An arginine on one strand of the target, a SagB family peptide dehydrogenase from a Bacteroidia bacterium, meets two heavy-chain loops of an antibody Fv. Every structure and binding outcome here is computed, and none has been measured.

Target sequence: MDWAIVWGDSLEMYVVALHCSMSSGLYHYQVRDNALECLRQGDCTQLLLEMIQAEPYVDLASSSVVLFITGCIECQMIKYGGRAYRFMQNEVGSVTQMATLIAEALELGSCILGGYNDDGLNDFLQVDGVFESVQSVMVVGKER

Starting Fv: VH: EVQLVESGGGLIQPGGSLRLSCAASGLTLRNNWMSWVRQAPGKGLEWVSVLIFRDRANYAGSVKGRFTISRDNSKNTLYLQMNSLRAEDTAVYYCARLGMTNEFDVWGQGTTVTVSS VL: DIQMTQSPSSLSASVGDRVTITCRASQSIGSRLNWYQQKPGKAPKLLIYAASTLQSGVPSRFSGSGSGTDFTLTISSLQPEDFATYYCQQYDYLGRSTFGPGTKVDIK

Predicted starting complex, target first:
Amino acid sequence: MDWAIVWGDSLEMYVVALHCSMSSGLYHYQVRDNALECLRQGDCTQLLLEMIQAEPYVDLASSSVVLFITGCIECQMIKYGGRAYRFMQNEVGSVTQMATLIAEALELGSCILGGYNDDGLNDFLQVDGVFESVQSVMVVGKER
Amino acid sequence: EVQLVESGGGLIQPGGSLRLSCAASGLTLRNNWMSWVRQAPGKGLEWVSVLIFRDRANYAGSVKGRFTISRDNSKNTLYLQMNSLRAEDTAVYYCARLGMTNEFDVWGQGTTVTVSS
Amino acid sequence: DIQMTQSPSSLSASVGDRVTITCRASQSIGSRLNWYQQKPGKAPKLLIYAASTLQSGVPSRFSGSGSGTDFTLTISSLQPEDFATYYCQQYDYLGRSTFGPGTKVDIK
Repeated sequence: MDWAIVWGDSLEMYVVALHCSMSSGLYHYQVRDNALECLRQGDCTQLLLEMIQAEPYVDLASSSVVLFITGCIECQMIKYGGRAYRFMQNEVGSVTQMATLIAEALELGSCILGGYNDDGLNDFLQVDGVFESVQSVMVVGKER
Repeated sequence: EVQLVESGGGLIQPGGSLRLSCAASGLTLRNNWMSWVRQAPGKGLEWVSVLIFRDRANYAGSVKGRFTISRDNSKNTLYLQMNSLRAEDTAVYYCARLGMTNEFDVWGQGTTVTVSS
Repeated sequence: DIQMTQSPSSLSASVGDRVTITCRASQSIGSRLNWYQQKPGKAPKLLIYAASTLQSGVPSRFSGSGSGTDFTLTISSLQPEDFATYYCQQYDYLGRSTFGPGTKVDIK
């Protein structure tokens, strides 16, 4: 199945590169081109540590990347009406699970994070928290 | 080496308009958040505006509606268009780069704007 | 809008003195505070970011501490080149900032 078909048109993925071969910074995944657009260059480690309250067993600062999946509830409302919330959660779950399976296939560790500053992350990603908001945060690392 | 060089300052009458420029070298404006910060004679620092990714901008309340921050990526140059200038806009204007914790880690030498009748 | 104050507004001290400058925010800003030094006729220079992290190339006699609403810049042993005005800066994640009014340090 084409990866572009798996992505709902109301979901976006943002990637923070911390410790990997590409330059440190914030990127937006462009599904159509299967490419990353650099949005902001720089070391995001300190900022992520301020916004994300990872469990003690998660070493956020030494992670390779952090993935953010955002969703557009109004786009889902236009398409699905009153069932929009359920469809968005299903799409987020499917994309997150696929990312977990891909990480495992690449012999990487991954962890979904539940403790973070929603408003801080939405501001960092420049999403309004109403039309588009962070739905899932995932850490990926090489050696766990 | 990263350098920021401001230009376009000068003497202007109240109500006038002026455009400041900030030429960048050693960094790509497209991938960086950039800001204007000003300092009135004998006064402290005042944040004016920031240009962030996707060409979004934020402004201090004192300049919102009158000033516009922008960039030209092909010239690697940041701009501040200042309209409806007032005497209280008299200041040295710095452009600066924001690091990821929004620290101003690179500054230009400043350009002076004087708004006087 | 977040208001920033600094204490003292000015001070005089001798070479070798320990100097403490405080900055207070009108509401909690976590550790989202930076410190700058500015010498007359020059652009400001970043000293400390994220409340306590020393910028590269800044002497170790400078240190920052605090979180929430109260922050401190300390110069452990004042040097002649430390004659300057010091500013704190709060920031948010939208790139907006507010500076404190500044603290002028004069050498006796």

Numbering is sequential along each chain rather than following an antibody scheme. Binder residues are marked VH or VL, while unmarked ones, like that arginine, R40, are the target's. Each trial alters the incumbent, the best design so far.

Problem: VH R54, in CDR-H2, hydrogen-bonds to Y14. Is VH R54I likely to strengthen binding?

Solution: No, it is predicted to weaken it. No reliable binding arrangement emerges, perhaps because isoleucine lacks arginine's reach, charge and hydrogen-bond donors.

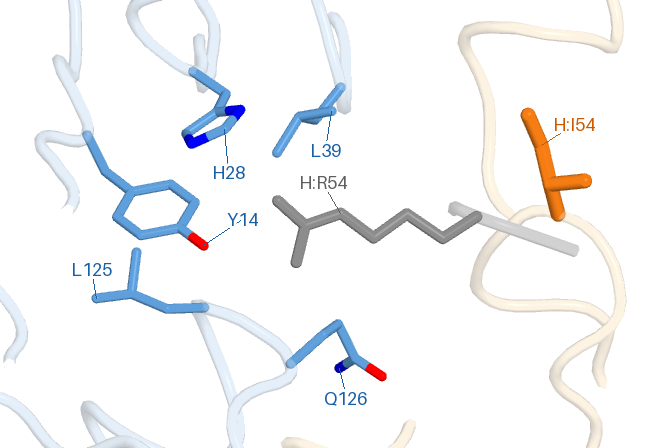
VH R54I near Y14, H28 and L39, with the old side chain gray, the new one orange and target residues blue. These views use one predicted model apiece and draw its polar contacts as dashes; some don't hold up in repeat predictions, and the text doesn't count them.

Problem: VH R54S puts a small polar residue in place of the same Y14 partner. Does it retain, exceed or fall short of the incumbent's binding?

Solution: It is predicted to fall short, and its placement is uncertain. Serine can hydrogen-bond, but is probably too short to stand in for arginine.

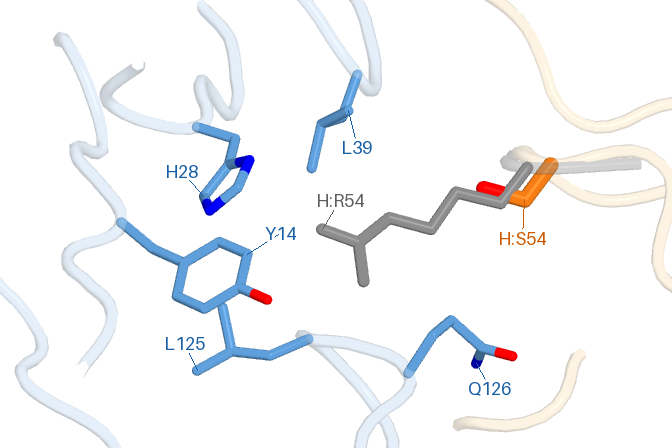
VH R54S near the target's Y14, H28 and L39.

Problem: VH L29, in CDR-H1, has no consistent target contact. What impact does VH L29I have on binding strength?

Solution: Computed strength is essentially unaffected, so the starting design stays. Isoleucine does not engage the target either, which may explain the tie.

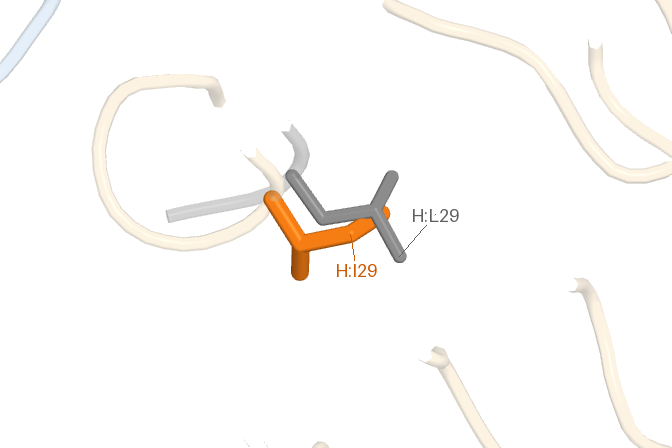
VH L29I, with no target residue close enough to show.

Problem: VH R54F swaps the arginine bonded to Y14 for an aromatic ring. What is the consequence for binding?

Solution: Predicted binding is reduced, with no dependable model of the complex. Branched, polar and aromatic replacements all lose ground, suggesting that a long, positive side chain matters here.

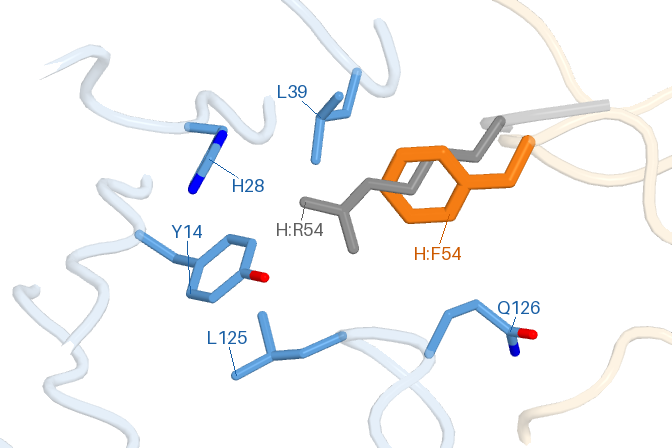
VH R54F near the target's Y14, H28 and L39.

Problem: The backbone of VH G99 (CDR-H3) hydrogen-bonds to R40, and VL R32 (CDR-L1) grazes E50. VL Y93 (CDR-L3) lies against L47, M51, G120 and D123 and hydrogen-bonds to E50. Are VH G99Q, VL R32I and VL Y93D together likely to strengthen binding?

Solution: No, weaker binding is predicted, and the new contacts cannot be trusted. Aspartate might be repelled by E50 and D123, or glutamine might crowd R40, but no single change can be blamed.

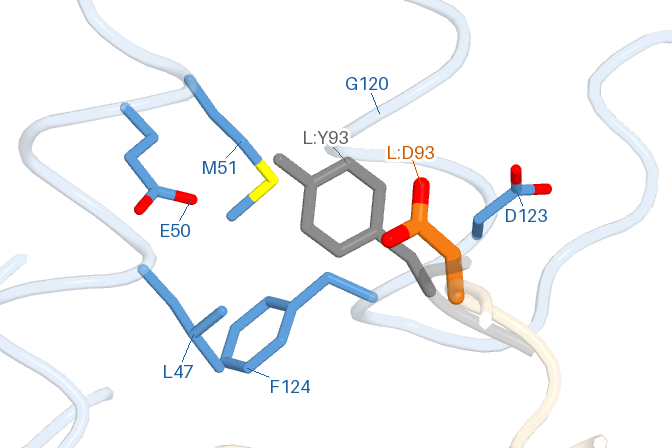
VL Y93D among the target's L47, E50, M51 and D123.

Problem: VH M100, in CDR-H3, rests on R40, G42, D43, C44 and F124. Does VH M100T retain, exceed or fall short of the incumbent's binding?

Solution: It exceeds it in the prediction and becomes the incumbent. Threonine touches G42, D43 and C44 and hydrogen-bonds to the D43 backbone. That bond plausibly outweighs the lost packing against R40 and F124.

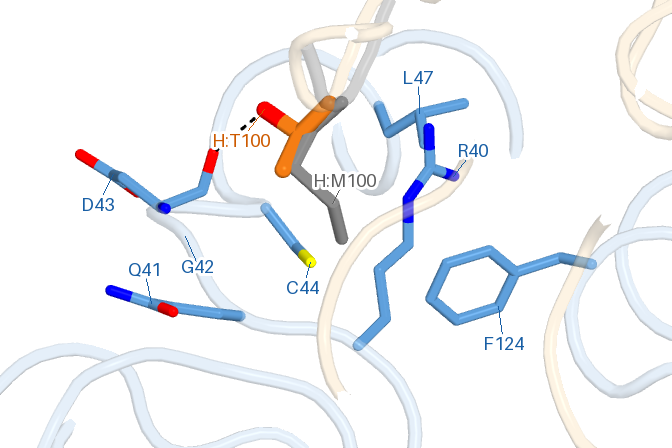
VH M100T beside the target's G42, D43 and C44.

Problem: VH T100V replaces the threonine now bonded to the D43 backbone. How does this affect binding strength?

Solution: Predicted strength drops sharply, and no convincing complex forms. Valine has nearly threonine's shape but no hydroxyl, which points to the hydrogen bond as threonine's advantage.

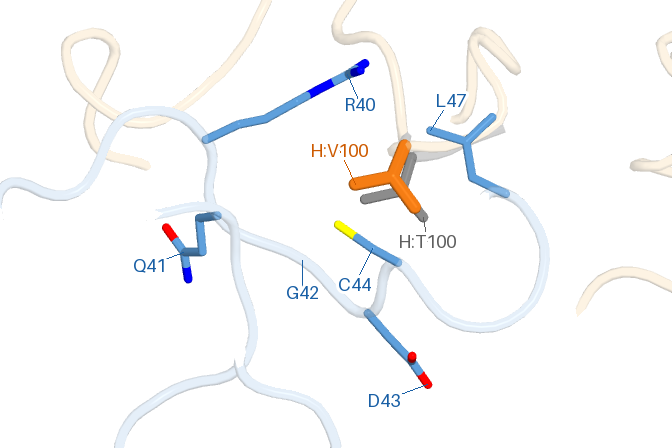
VH T100V beside the target's G42, D43 and C44.

Problem: VH N31, in CDR-H1, touches C38 and Q41 and shares a backbone-to-backbone hydrogen bond with Q41. What does VH N31D mean for binding?

Solution: Modelled binding is about unaltered, and the change is not kept. The C38 contact and the bond survive, presumably because main-chain pairing depends little on the side chain.

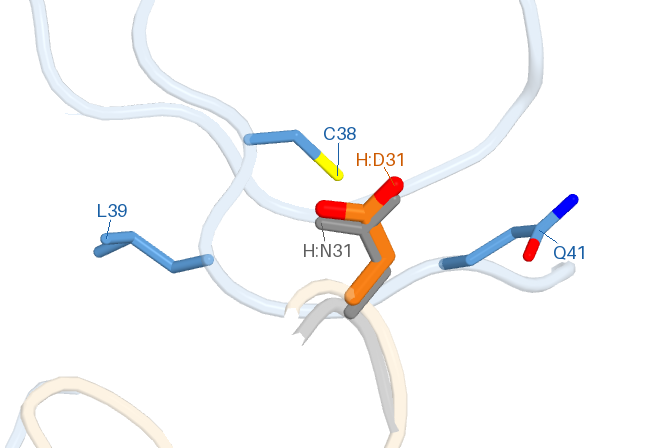
VH N31D next to the target's C38, L39 and Q41.

Problem: VH R30, in CDR-H1, forms a salt bridge with E37 in the starting design but only brushes L39 in the incumbent. Is VH R30G likely to strengthen binding?

Solution: No, it is predicted to be roughly neutral, so arginine stays. Glycine brushes L39 too, suggesting that this side chain now contributes little.

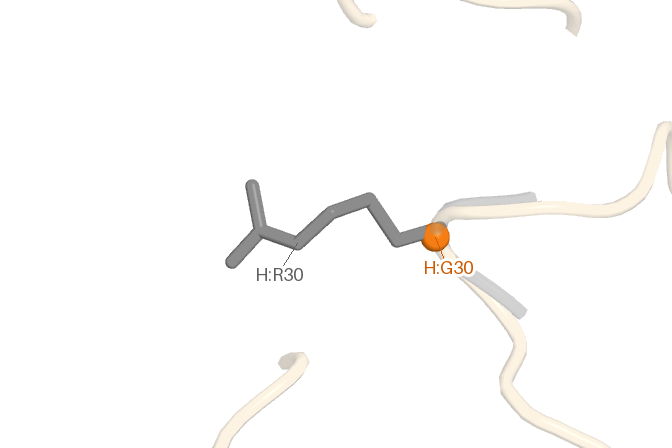
VH R30G, with no target residue near enough to draw.

Problem: VH W33, in CDR-H1, lies against R40. Does VH W33Y retain, exceed or fall short of the incumbent's binding?

Solution: Its computed binding exceeds the incumbent's, and it is carried forward. Tyrosine still lies against R40, while VL Y93 gains contact with F124. Both aromatic faces suit arginine, but the smaller may let the Fv settle more comfortably.

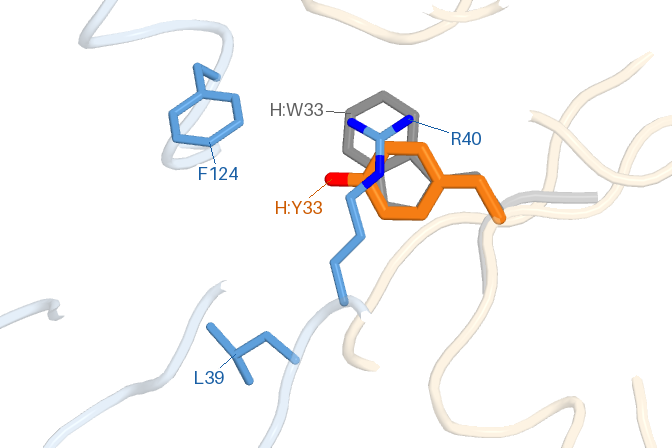
VH W33Y with the target's L39, R40 and F124.

Problem: VH T101, in CDR-H3, contacts Q46. What is the impact of VH T101V on binding strength?

Solution: Predicted strength is much the same, and the incumbent stands. Valine touches both Q46 and L47. Unlike its neighbour at VH 100, this threonine seems not to need its hydroxyl.

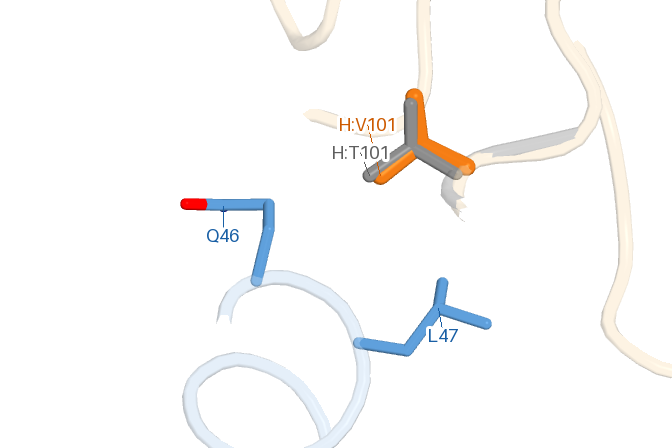
VH T101V beside the target's Q46 and L47.

Problem: VH I52, in CDR-H2, leans on Q126. What is the binding consequence of VH I52L?

Solution: Predicted binding is enhanced, giving a new incumbent. Leucine still meets Q126, and hydrogen bonds appear from VH N32 to Q41 and from VH Y33 to Q126. VH R56 loses its bond to the Q126 backbone, and VL Y93 leaves F124. Moving the side chain's branch point may help by repositioning its neighbours.

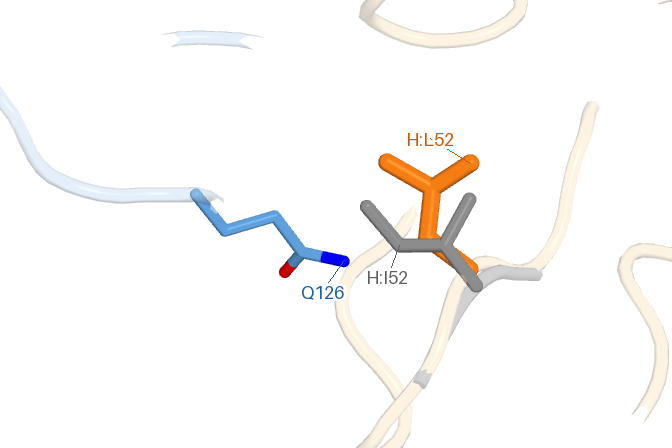
VH I52L against the target's Q126.

Problem: VL Y93 covers L47, M51, G120 and D123 and hydrogen-bonds to E50. Is VL Y93K likely to strengthen binding?

Solution: No, it is expected to weaken it. Lysine keeps only M51, and two links present in the incumbent vanish: a salt bridge from VH R54 to E37 and a hydrogen bond from VL Y91 to E50. Despite its acidic residues, this helical patch apparently values packing over positive charge.

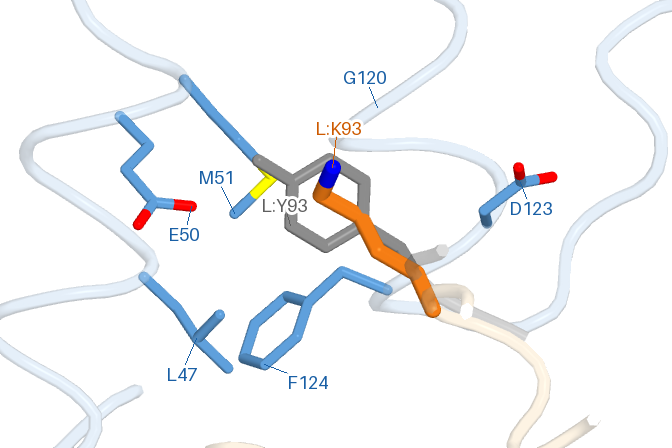
VL Y93K among the target's L47, E50, M51 and D123.

Problem: VH L98 (CDR-H3) skims R40, VL Y93 covers that same helical patch, and VL L94 touches D123. Does combining VH L98D, VL Y93M and VL L94A retain, exceed or fall short of the incumbent's binding?

Solution: It roughly retains the predicted binding and is not adopted. Methionine spreads over L47, E50, M51, G120, D123 and F124, alanine keeps D123, and aspartate makes no lasting contact. VL S31 gains a backbone hydrogen bond to E50, but VH N32 and VL Y91 lose their bonds, and VL A50 leaves Q46. Gains and losses may cancel.

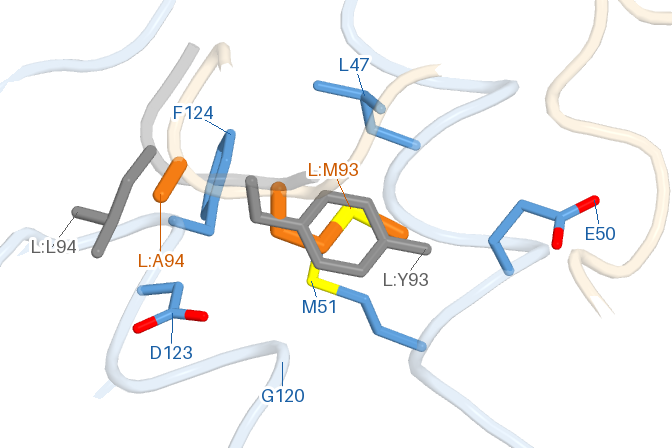
VL Y93M and VL L94A near the target's E50, M51, D123 and F124.

Problem: VH L52 sits against Q126. How does VH L52F affect binding strength?

Solution: Computed strength decreases greatly. Phenylalanine still touches Q126, and VH R56 regains its backbone bond there, but VH Y33 loses its bond to Q126, and VH F53 parts from L26 and L125. The bulky ring probably dislodges its neighbour from those hydrophobic contacts.

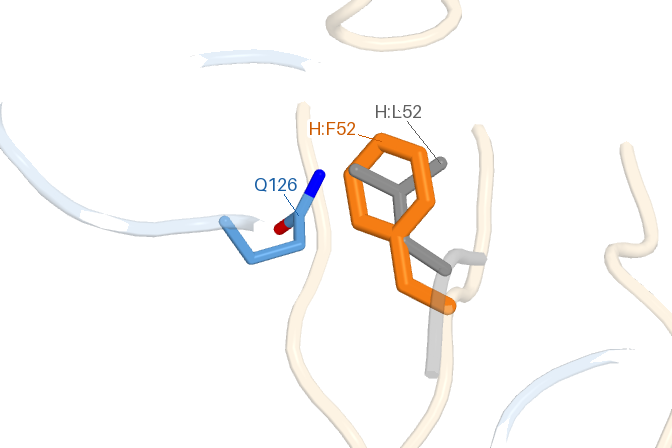
VH L52F against the target's Q126.

Problem: VH R30 and VH L98 only graze L39 and R40, respectively, and VH E103 (CDR-H3) has no regular target partner. What follows for binding from VH R30S, VH L98Q and VH E103S together?

Solution: Predicted binding is enhanced, and all three are kept, though none engages the target more than before. Elsewhere, VH T100 gains packing with R40, VH N102 with L47 and VL Y91 with E50. Packing is lost between VH N31 and Q41, VH T100 and D43, and VH T101 and Q46. These shifts neither clearly explain the gain nor single out one change.

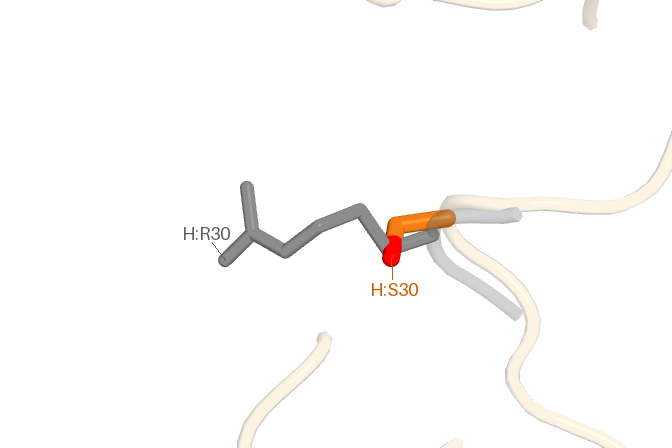
VH R30S, with no target residue within drawing range.

This last incumbent is the best design overall, and is predicted to bind far better than the start. It carries VH R30S, W33Y, I52L, L98Q, M100T and E103S, with VL unchanged.

Final Fv: VH: EVQLVESGGGLIQPGGSLRLSCAASGLTLSNNYMSWVRQAPGKGLEWVSVLLFRDRANYAGSVKGRFTISRDNSKNTLYLQMNSLRAEDTAVYYCARQGTTNSFDVWGQGTTVTVSS VL: DIQMTQSPSSLSASVGDRVTITCRASQSIGSRLNWYQQKPGKAPKLLIYAASTLQSGVPSRFSGSGSGTDFTLTISSLQPEDFATYYCQQYDYLGRSTFGPGTKVDIK

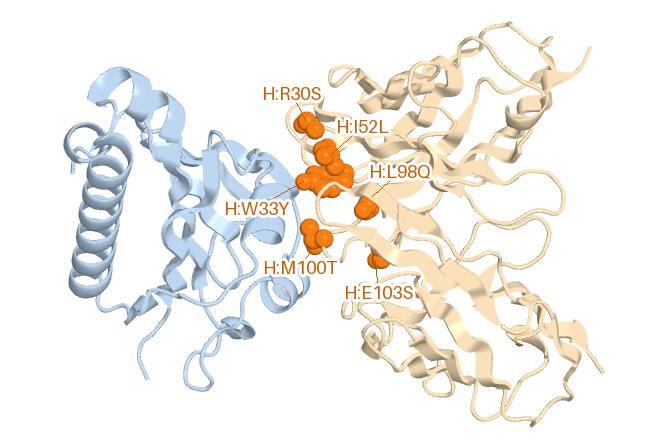
The final complex, with the target pale blue, the binder pale orange and side chains that differ from the start as orange spheres.

The predictions favor a binder that surrounds R40 and the adjoining loop. That means tyrosine at VH 33, hydrogen bonds to R40 from VH G99 and VH N102, and a threonine hydroxyl at VH 100 for the D43 backbone, while VH N31 and VH N32 hold Q41. In CDR-H2 they favor leucine at VH 52, leaving VH F53 against L26, L39 and L125, and arginine at VH 54, which ends up bonded to H28 and E37. The helical patch suits a large packing side chain at VL 93: tyrosine, or possibly methionine, which is tested only alongside other changes.

They argue against valine at VH 100, phenylalanine at VH 52, uncharged replacements for VH R54, and lysine or perhaps any charge at VL 93.